The target was a periplasmic binding family protein from Helicobacter pylori, possibly a single domain of it.

Target sequence: MDNFGLKYVKFGRADISVEKIVKENPEIIFIWWISPLSPEDVLNNPKFSTIKAIKNKQVYKLPTMDIGGPRAPLISLYIALKAHPEAFKGVDINAMIKDYYKVVFGLNDTEIEPFLWH

Starting minibinder sequence: MFILLINKKKEDGKDTYEFKFYMSKEDFKDDDDIKASEVIIPYNKNASPKEILELISEALKKAQ

Predicted complex (target, then binder):
């Protein structure tokens, strides 16, 4: 039995009302990194098939970073990039990420390389 | 689980967006009545990268 009859969908530790999500009809869905669900798990859920975000494949999993931690500005950058890609056209995103790690953590380029977004 | 809902809205001939954050605390796994926190941030899609980042960062702080 899939989850079609359930009032809530469990994304790991938290319940989200299926009816509320469908009613909101979001253009983009972000999944918190702590959730065991992938974007594909959400995209393939038949209860969500009418939602704009699912139709347009605008479902993303946030980077593995705490929202209250020192890398919170990078979470904001990730959300902004997906929500407003046109505003960032021509912006070198990896240069922004490098600058952040150099200023905040004092890392050199070699230490930063694994954290760049591709 | 967090779901950021973005709704496009036209006002005064300009498009705007709303971000809605649904934050649930993972340490309440035995209480199935945990509600997502809702924080709404309207912003103009013509906003600069700096303005967009500041608005989203402010919303994330409020949603905690």
């Amino acid at each position: 039995m899939d989850n079609f009859g359930l009032k809530y969908v469990k994304f790991g530790r938290a319940d989200i009302s299926v009816e509320k999500i469908v009613k909101e009809n979001p253009e983009i869905i972000f999944i918190w990194w702590i959730s065991p669900l992938s974007p594909e798990d959400v995209l393939n859920n038949p209860k969500f098939s009418t939602i704009k975000a699912i139709k347009n494949k605008q479902v993303y999993k946030l980077p593995t970073m705490d929202i209250g931690g020192p890398r919170a500005p990078l979470i904001s950058l990730y959300i902004a990039l997906k929500a407003h890609p046109e505003a960032f056209k021509g912006v070198d995103i990896n240069a922004m990420i490098k600058d952040y790690y150099k200023v905040v953590f004092g890392l050199n380029d070699t230490e930063i390389e694994p954290f760049l977004w591709h | 689980m967090f779901i950021l809902l973005i709704n496009k809205k036209k006002e005064d001939g300009k498009d705007t967006y709303e971000f809605k954050f649904y934050m649930s605390k993972e340490d309440f796994k035995d209480d199935d009545d945990i509600k997502a926190s809702e924080v709404i941030i309207p912003y103009n899609k013509n906003a600069s990268p700096k303005e967009i980042l500041e608005l989203i960062s402010e919303a994330l702080k409020k949603a905690q």

Every structure and outcome described here was predicted by computation, and none was measured.

## Trial 1: position 53

Changing leucine 53 to methionine, in the binder's helix, left the modelled interface about as good as before. Leu53 had packed against the target's Ser76, Leu77 and Phe88, whereas methionine retained only Leu77 as the pose shifted. A flexible hydrophobic side chain seemed tolerable but offered no advantage, and the starting design remained the template.

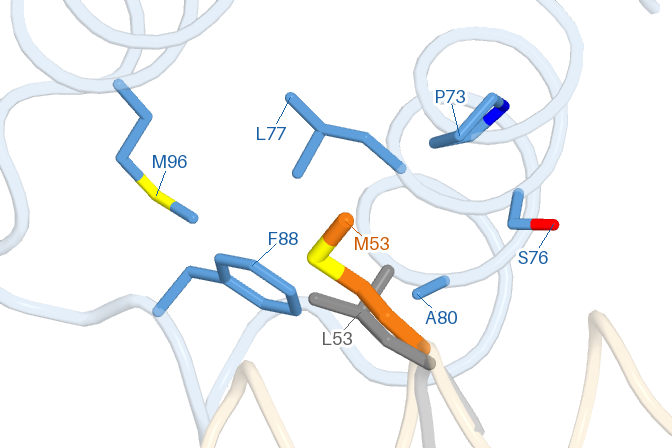
Leucine 53 to methionine near the target's Ser76, Leu77 and Phe88, with the old side chain gray, the new one orange and target residues blue. These views use one predicted model apiece and draw its polar contacts as dashes; the discussion ignores those that don't recur across predictions.

## Trial 2: position 60

The modelled interface improved with leucine 60 to isoleucine, further along the helix. Leucine had rested on the target's Ser76 and Ile79, while isoleucine met its Ile67 in a shifted pose. The binder's Tyr22 also gained packing on the target's Ala14 and Glu24 and a hydrogen bond to the latter. The benefit may therefore have come from reseating the binder as much as from the new hydrophobic contact. This design became the template.

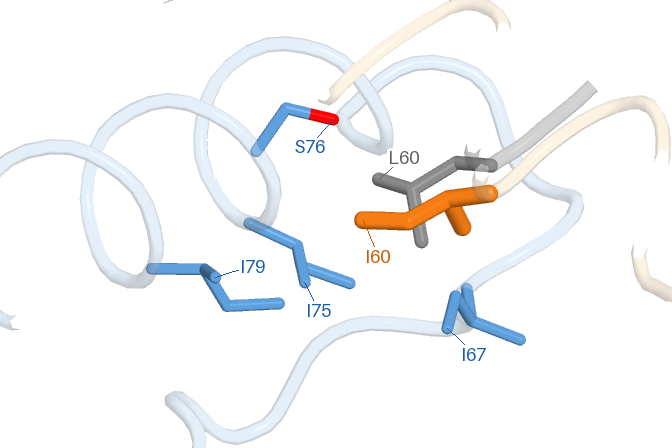
Leucine 60 to isoleucine beside the target's Ile67, Ser76 and Ile79.

## Trial 3: position 59

Substituting alanine 59 to lysine, also in the helix, made the modelled interface deteriorate sharply. Alanine had grazed the target's Phe11, but lysine found no stable partner. The pose moved, and the binder's Phe19 and Tyr22 lost packing. A long, charged side chain probably fitted poorly beside the aromatic ring, and the template was kept.

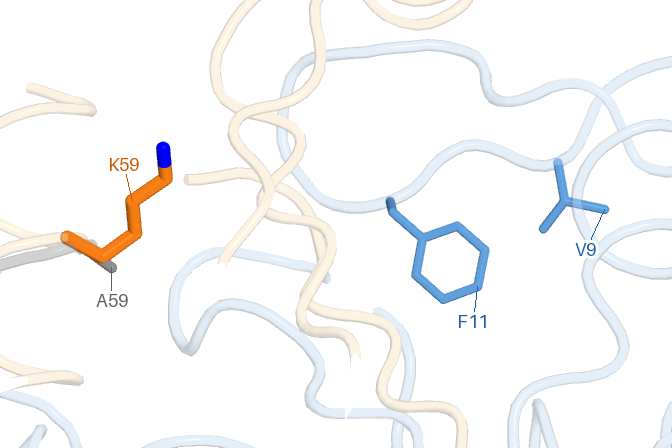
Alanine 59 to lysine near the target's Val9 and Phe11.

## Trial 4: position 4

Leucine 4 to isoleucine, in the binder's first strand, made no appreciable difference to the modelled interface. Leucine had packed on the target's Phe30, whereas isoleucine engaged that strand residue through a backbone hydrogen bond. Isoleucine's branching suits strands, which may have offset the lost packing. The substitution was not adopted.

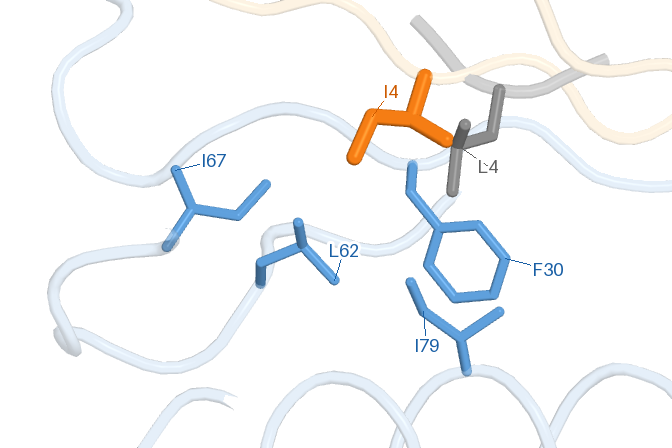
Leucine 4 to isoleucine near the target's Phe30 and Ile79.

## Trial 5: position 43

With tyrosine 43 to valine, in the third strand, the modelled interface held steady. The tyrosine ring had lain against the target's His84, and the shorter valine made no persistent contact. That packing appeared dispensable, although the template retained tyrosine.

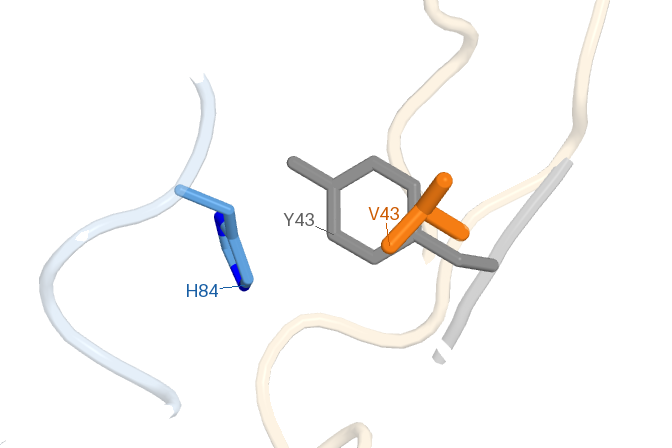
Tyrosine 43 to valine beside the target's His84.

## Trial 6: position 2

Phenylalanine 2 to alanine, in the first strand, neither improved nor weakened the modelled interface overall. Phenylalanine had packed on the target's Trp32 and Ile67 and shared a backbone hydrogen bond with Trp32. Alanine only brushed the target's Phe30 and Ile31, while the binder's Ile40, Pro42 and Tyr43 gained contacts. The ring thus seemed inessential, but the template did not change.

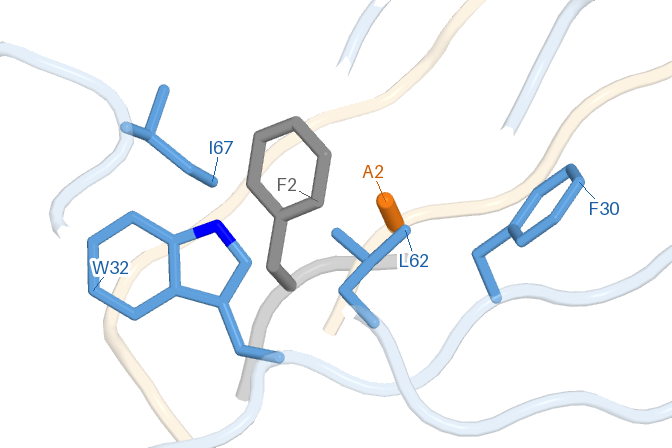
Phenylalanine 2 to alanine near the target's Phe30, Trp32 and Ile67.

## Trial 7: position 19

The modelled interface was essentially unchanged by phenylalanine 19 to histidine, in the second strand. Packing on the target's Ala83 gave way to packing and a hydrogen bond with its His84. Histidine keeps a flat ring while adding polar atoms, which plausibly made this an even exchange. Phenylalanine stayed in the template.

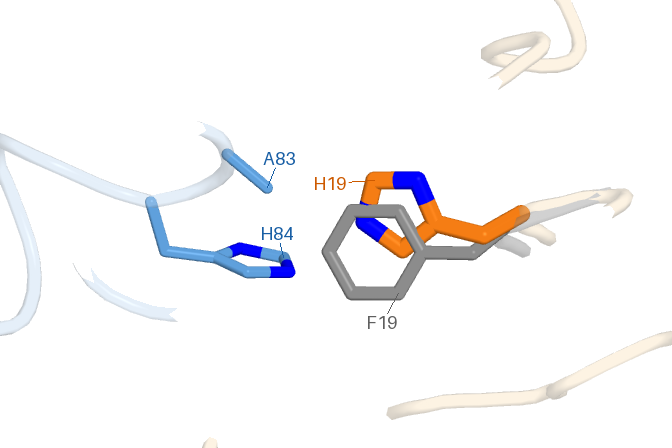
Phenylalanine 19 to histidine beside the target's Ala83 and His84.

## Trial 8: position 28

After phenylalanine 28 to methionine, in a binder loop, the modelled interface deteriorated. Phenylalanine had packed against the target's Ile21 and Phe48, but methionine made no lasting contact and the pose shifted. Its flexible chain may have been less able to hold the loop against this hydrophobic patch. The substitution was discarded.

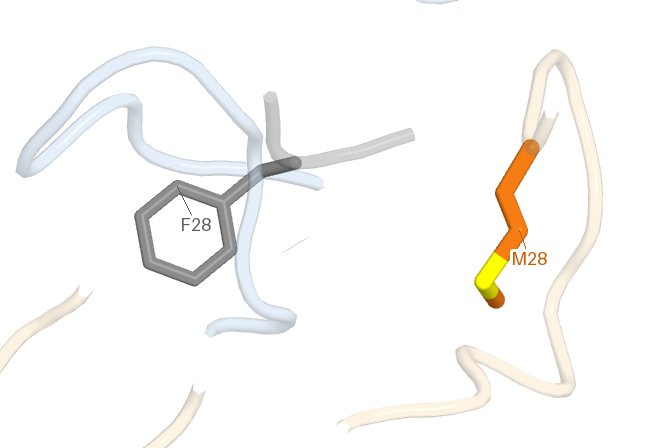
Phenylalanine 28 to methionine, with the old binder overlaid on the new pose and no target residue near enough to draw.

## Trial 9: position 28

Phenylalanine 28 to leucine gave a modelled interface on a par with the template's. Leucine preserved the packing on the target's Ile21 and Phe48 and also reached its Ile16. Taken with methionine, this suggested that the patch required a well-fitting hydrophobic shape, though not necessarily an aromatic one. The template stood.

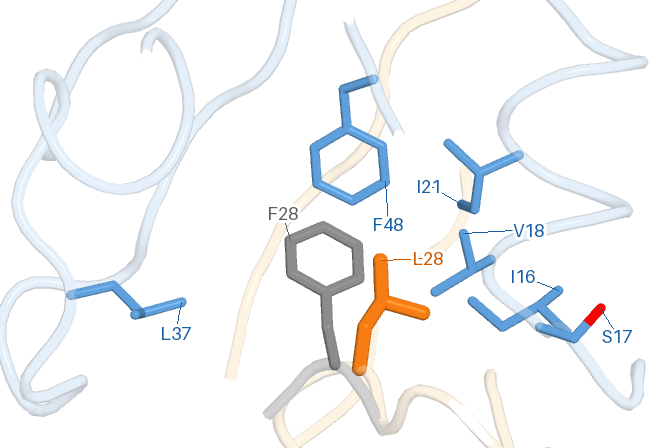
Phenylalanine 28 to leucine among the target's Ile16, Ile21 and Phe48.

## Trial 10: position 19

Phenylalanine 19 to isoleucine caused the modelled interface to deteriorate. Contact with the target's Ala83 disappeared without replacement, and in the shifted pose the binder's Tyr22 and Phe28 also lost packing. Since histidine had been tolerated, the reach or flatness of a ring probably mattered more here than hydrophobicity. Isoleucine was not retained.

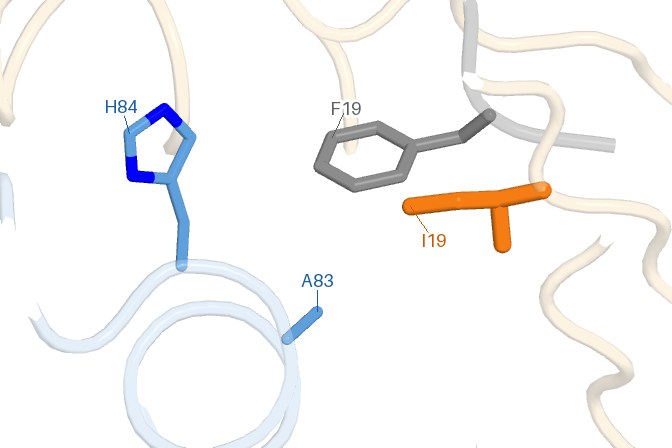
Phenylalanine 19 to isoleucine near the target's Ala83 and His84.

## Trial 11: position 8

Lysine 8 to arginine, in the first strand, improved the modelled interface. Lysine had donated a hydrogen bond to the backbone of the target's Ala83, whereas arginine packed against its Glu27 and formed a salt bridge with it. As the pose shifted, the binder's Leu5 gained packing on the target's Glu24, and the binder's Asn7 bonded to the backbone of the target's Asn25. These gains apparently outweighed lost contacts at the binder's Phe19 and Tyr22 and the approach of its Glu18 to the like-charged Glu24. Arg8 joined Ile60 in the template.

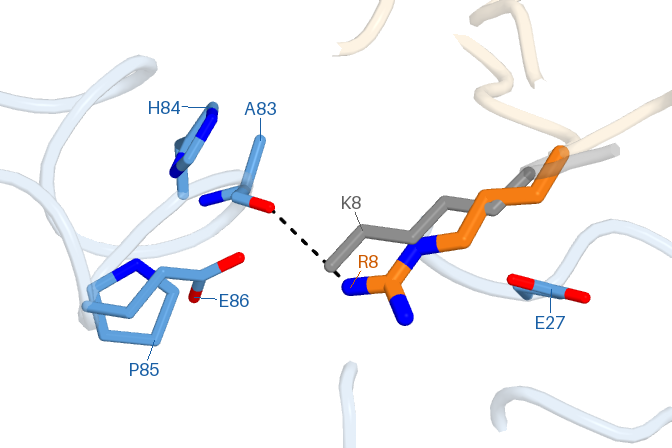
Lysine 8 to arginine near the target's Glu27 and Ala83.

## Trial 12: position 57

A large deterioration of the modelled interface followed serine 57 to histidine, in the helix. Histidine kept serine's hydrogen bond to the target's Ser76 and added packing on its Ala72 and Pro73. However, the binder's Phe2 and Asn7 lost hydrogen bonds to the target's backbone. The bulkier ring may have disturbed the fit of the first strand from a distance, and the template kept serine.

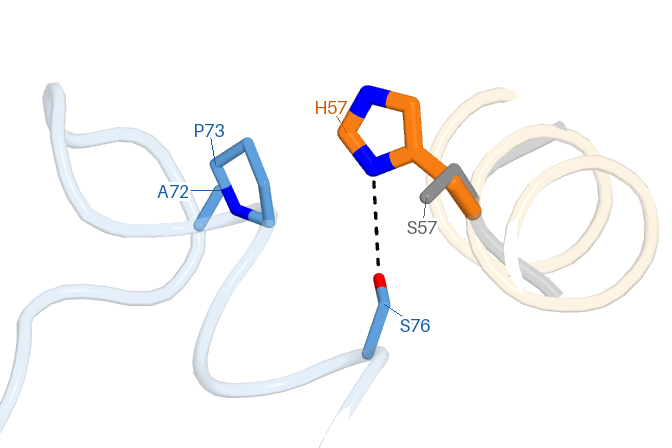
Serine 57 to histidine beside the target's Ala72, Pro73 and Ser76.

## Trial 13: position 4

The modelled interface deteriorated with leucine 4 to tyrosine. Tyrosine preserved leucine's backbone hydrogen bond to the target's Phe30 and its packing on Phe30 and Ile79, and extended to the target's Leu62 and Ile67. Yet the pose shifted, and the binder's Phe19 left Ile79. The ring may have been too large to fit without displacing its neighbours, and it was not carried forward.

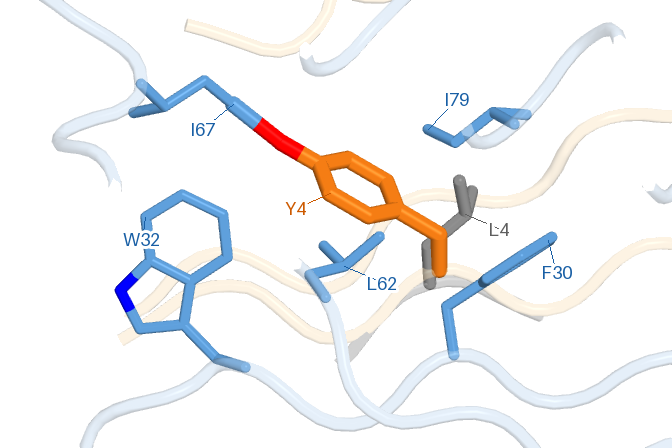
Leucine 4 to tyrosine among the target's Phe30, Leu62, Ile67 and Ile79.

## Trial 14: position 47

With alanine 47 to glutamate, in the loop before the helix, the modelled interface deteriorated severely. Alanine had lightly touched the target's His84 and Ala87. Glutamate made no steady contact, and the binder's Ile52 lost its packing on the target's Ala80. An unpaired charge may have been costly here, but these small contact changes did not explain so large an effect. The template was unchanged.

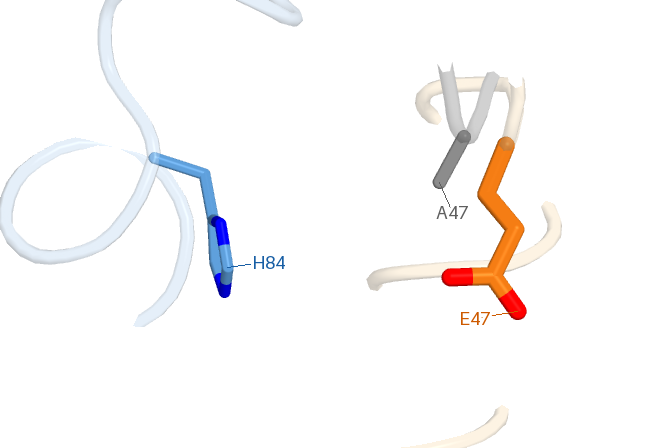
Alanine 47 to glutamate near the target's His84.

## Trial 15: position 2

Changing phenylalanine 2 to glutamate improved the modelled interface. In this template, phenylalanine had packed on the target's Phe11, Ala14 and Trp32. Glutamate kept the Ala14 contact and the backbone hydrogen bond with Trp32, and added packing on the target's Gly12 and a hydrogen bond to its Arg13 backbone. Because alanine had been neutral on an earlier template, the gain probably came from this polar contact with the loop rather than from removing the ring. Glu2 was carried into the template.

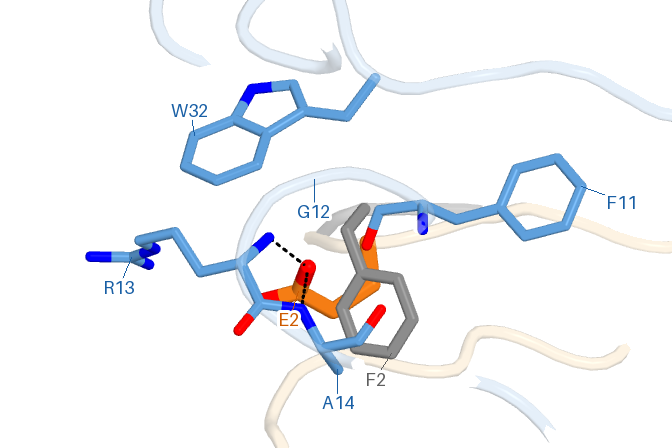
Phenylalanine 2 to glutamate near the target's Gly12, Arg13, Ala14 and Trp32.

## Trial 16: position 4

Leucine 4 to tryptophan led the modelled interface to deteriorate markedly. The backbone hydrogen bond to the target's Phe30 and the packing on its Ile79 survived, but packing on Phe30 did not. The binder's Met1, Tyr17 and Phe19 also lost contacts. Across isoleucine, tyrosine and tryptophan, outcomes worsened with size, suggesting limited room at this position. Tryptophan was not adopted.

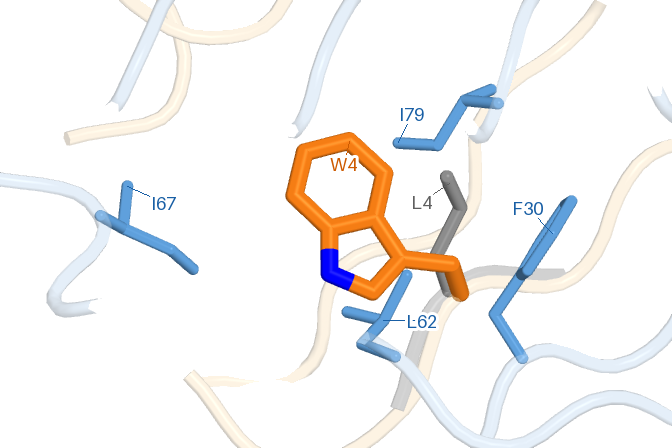
Leucine 4 to tryptophan near the target's Phe30 and Ile79.

## The resulting design

The best design combined leucine 60 to isoleucine, lysine 8 to arginine and phenylalanine 2 to glutamate. Its modelled interface was confidently predicted and greatly improved over the start.

Final sequence: MEILLINRKKEDGKDTYEFKFYMSKEDFKDDDDIKASEVIIPYNKNASPKEILELISEAIKKAQ

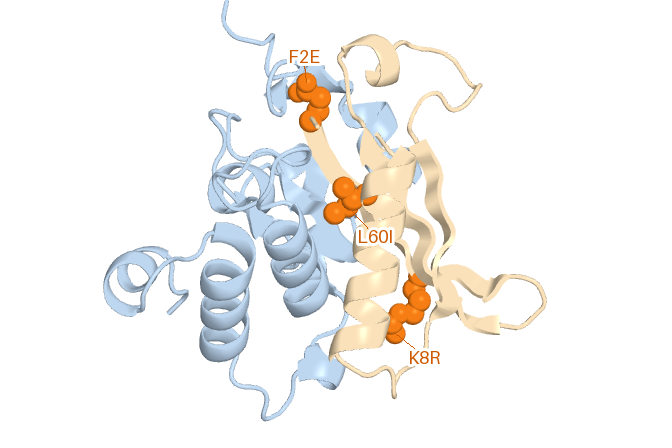
The whole final complex, with the target pale blue, the binder pale orange and the side chains that differ from the start as orange spheres.

## What the target favored

The predictions favored a binder strand paired with the target's backbone from Glu27 to Trp32, through binder positions 2, 4 and 6. Position 2 did best with glutamate, which could hydrogen bond to the adjoining target loop, and position 4 with a medium-sized aliphatic residue. Arginine was preferred to lysine at position 8, although its salt bridge did not persist in the final model.

The binder's helix supplied hydrophobic packing, with Pro49, Ile52, Leu53 and Ile56 covering the target's surface from Ser76 to Phe88. A small polar residue at binder position 57 and isoleucine at 60 were favored alongside them. Elsewhere on the binder, the models preferred a ring at 19 and phenylalanine or leucine at 28.

The predictions argued against large aromatics at binder position 4, histidine at 57, isoleucine at 19, methionine at 28, and replacing the small alanines with glutamate at 47 or lysine at 59. Added local contacts did not help when they came with losses elsewhere in the modelled interface.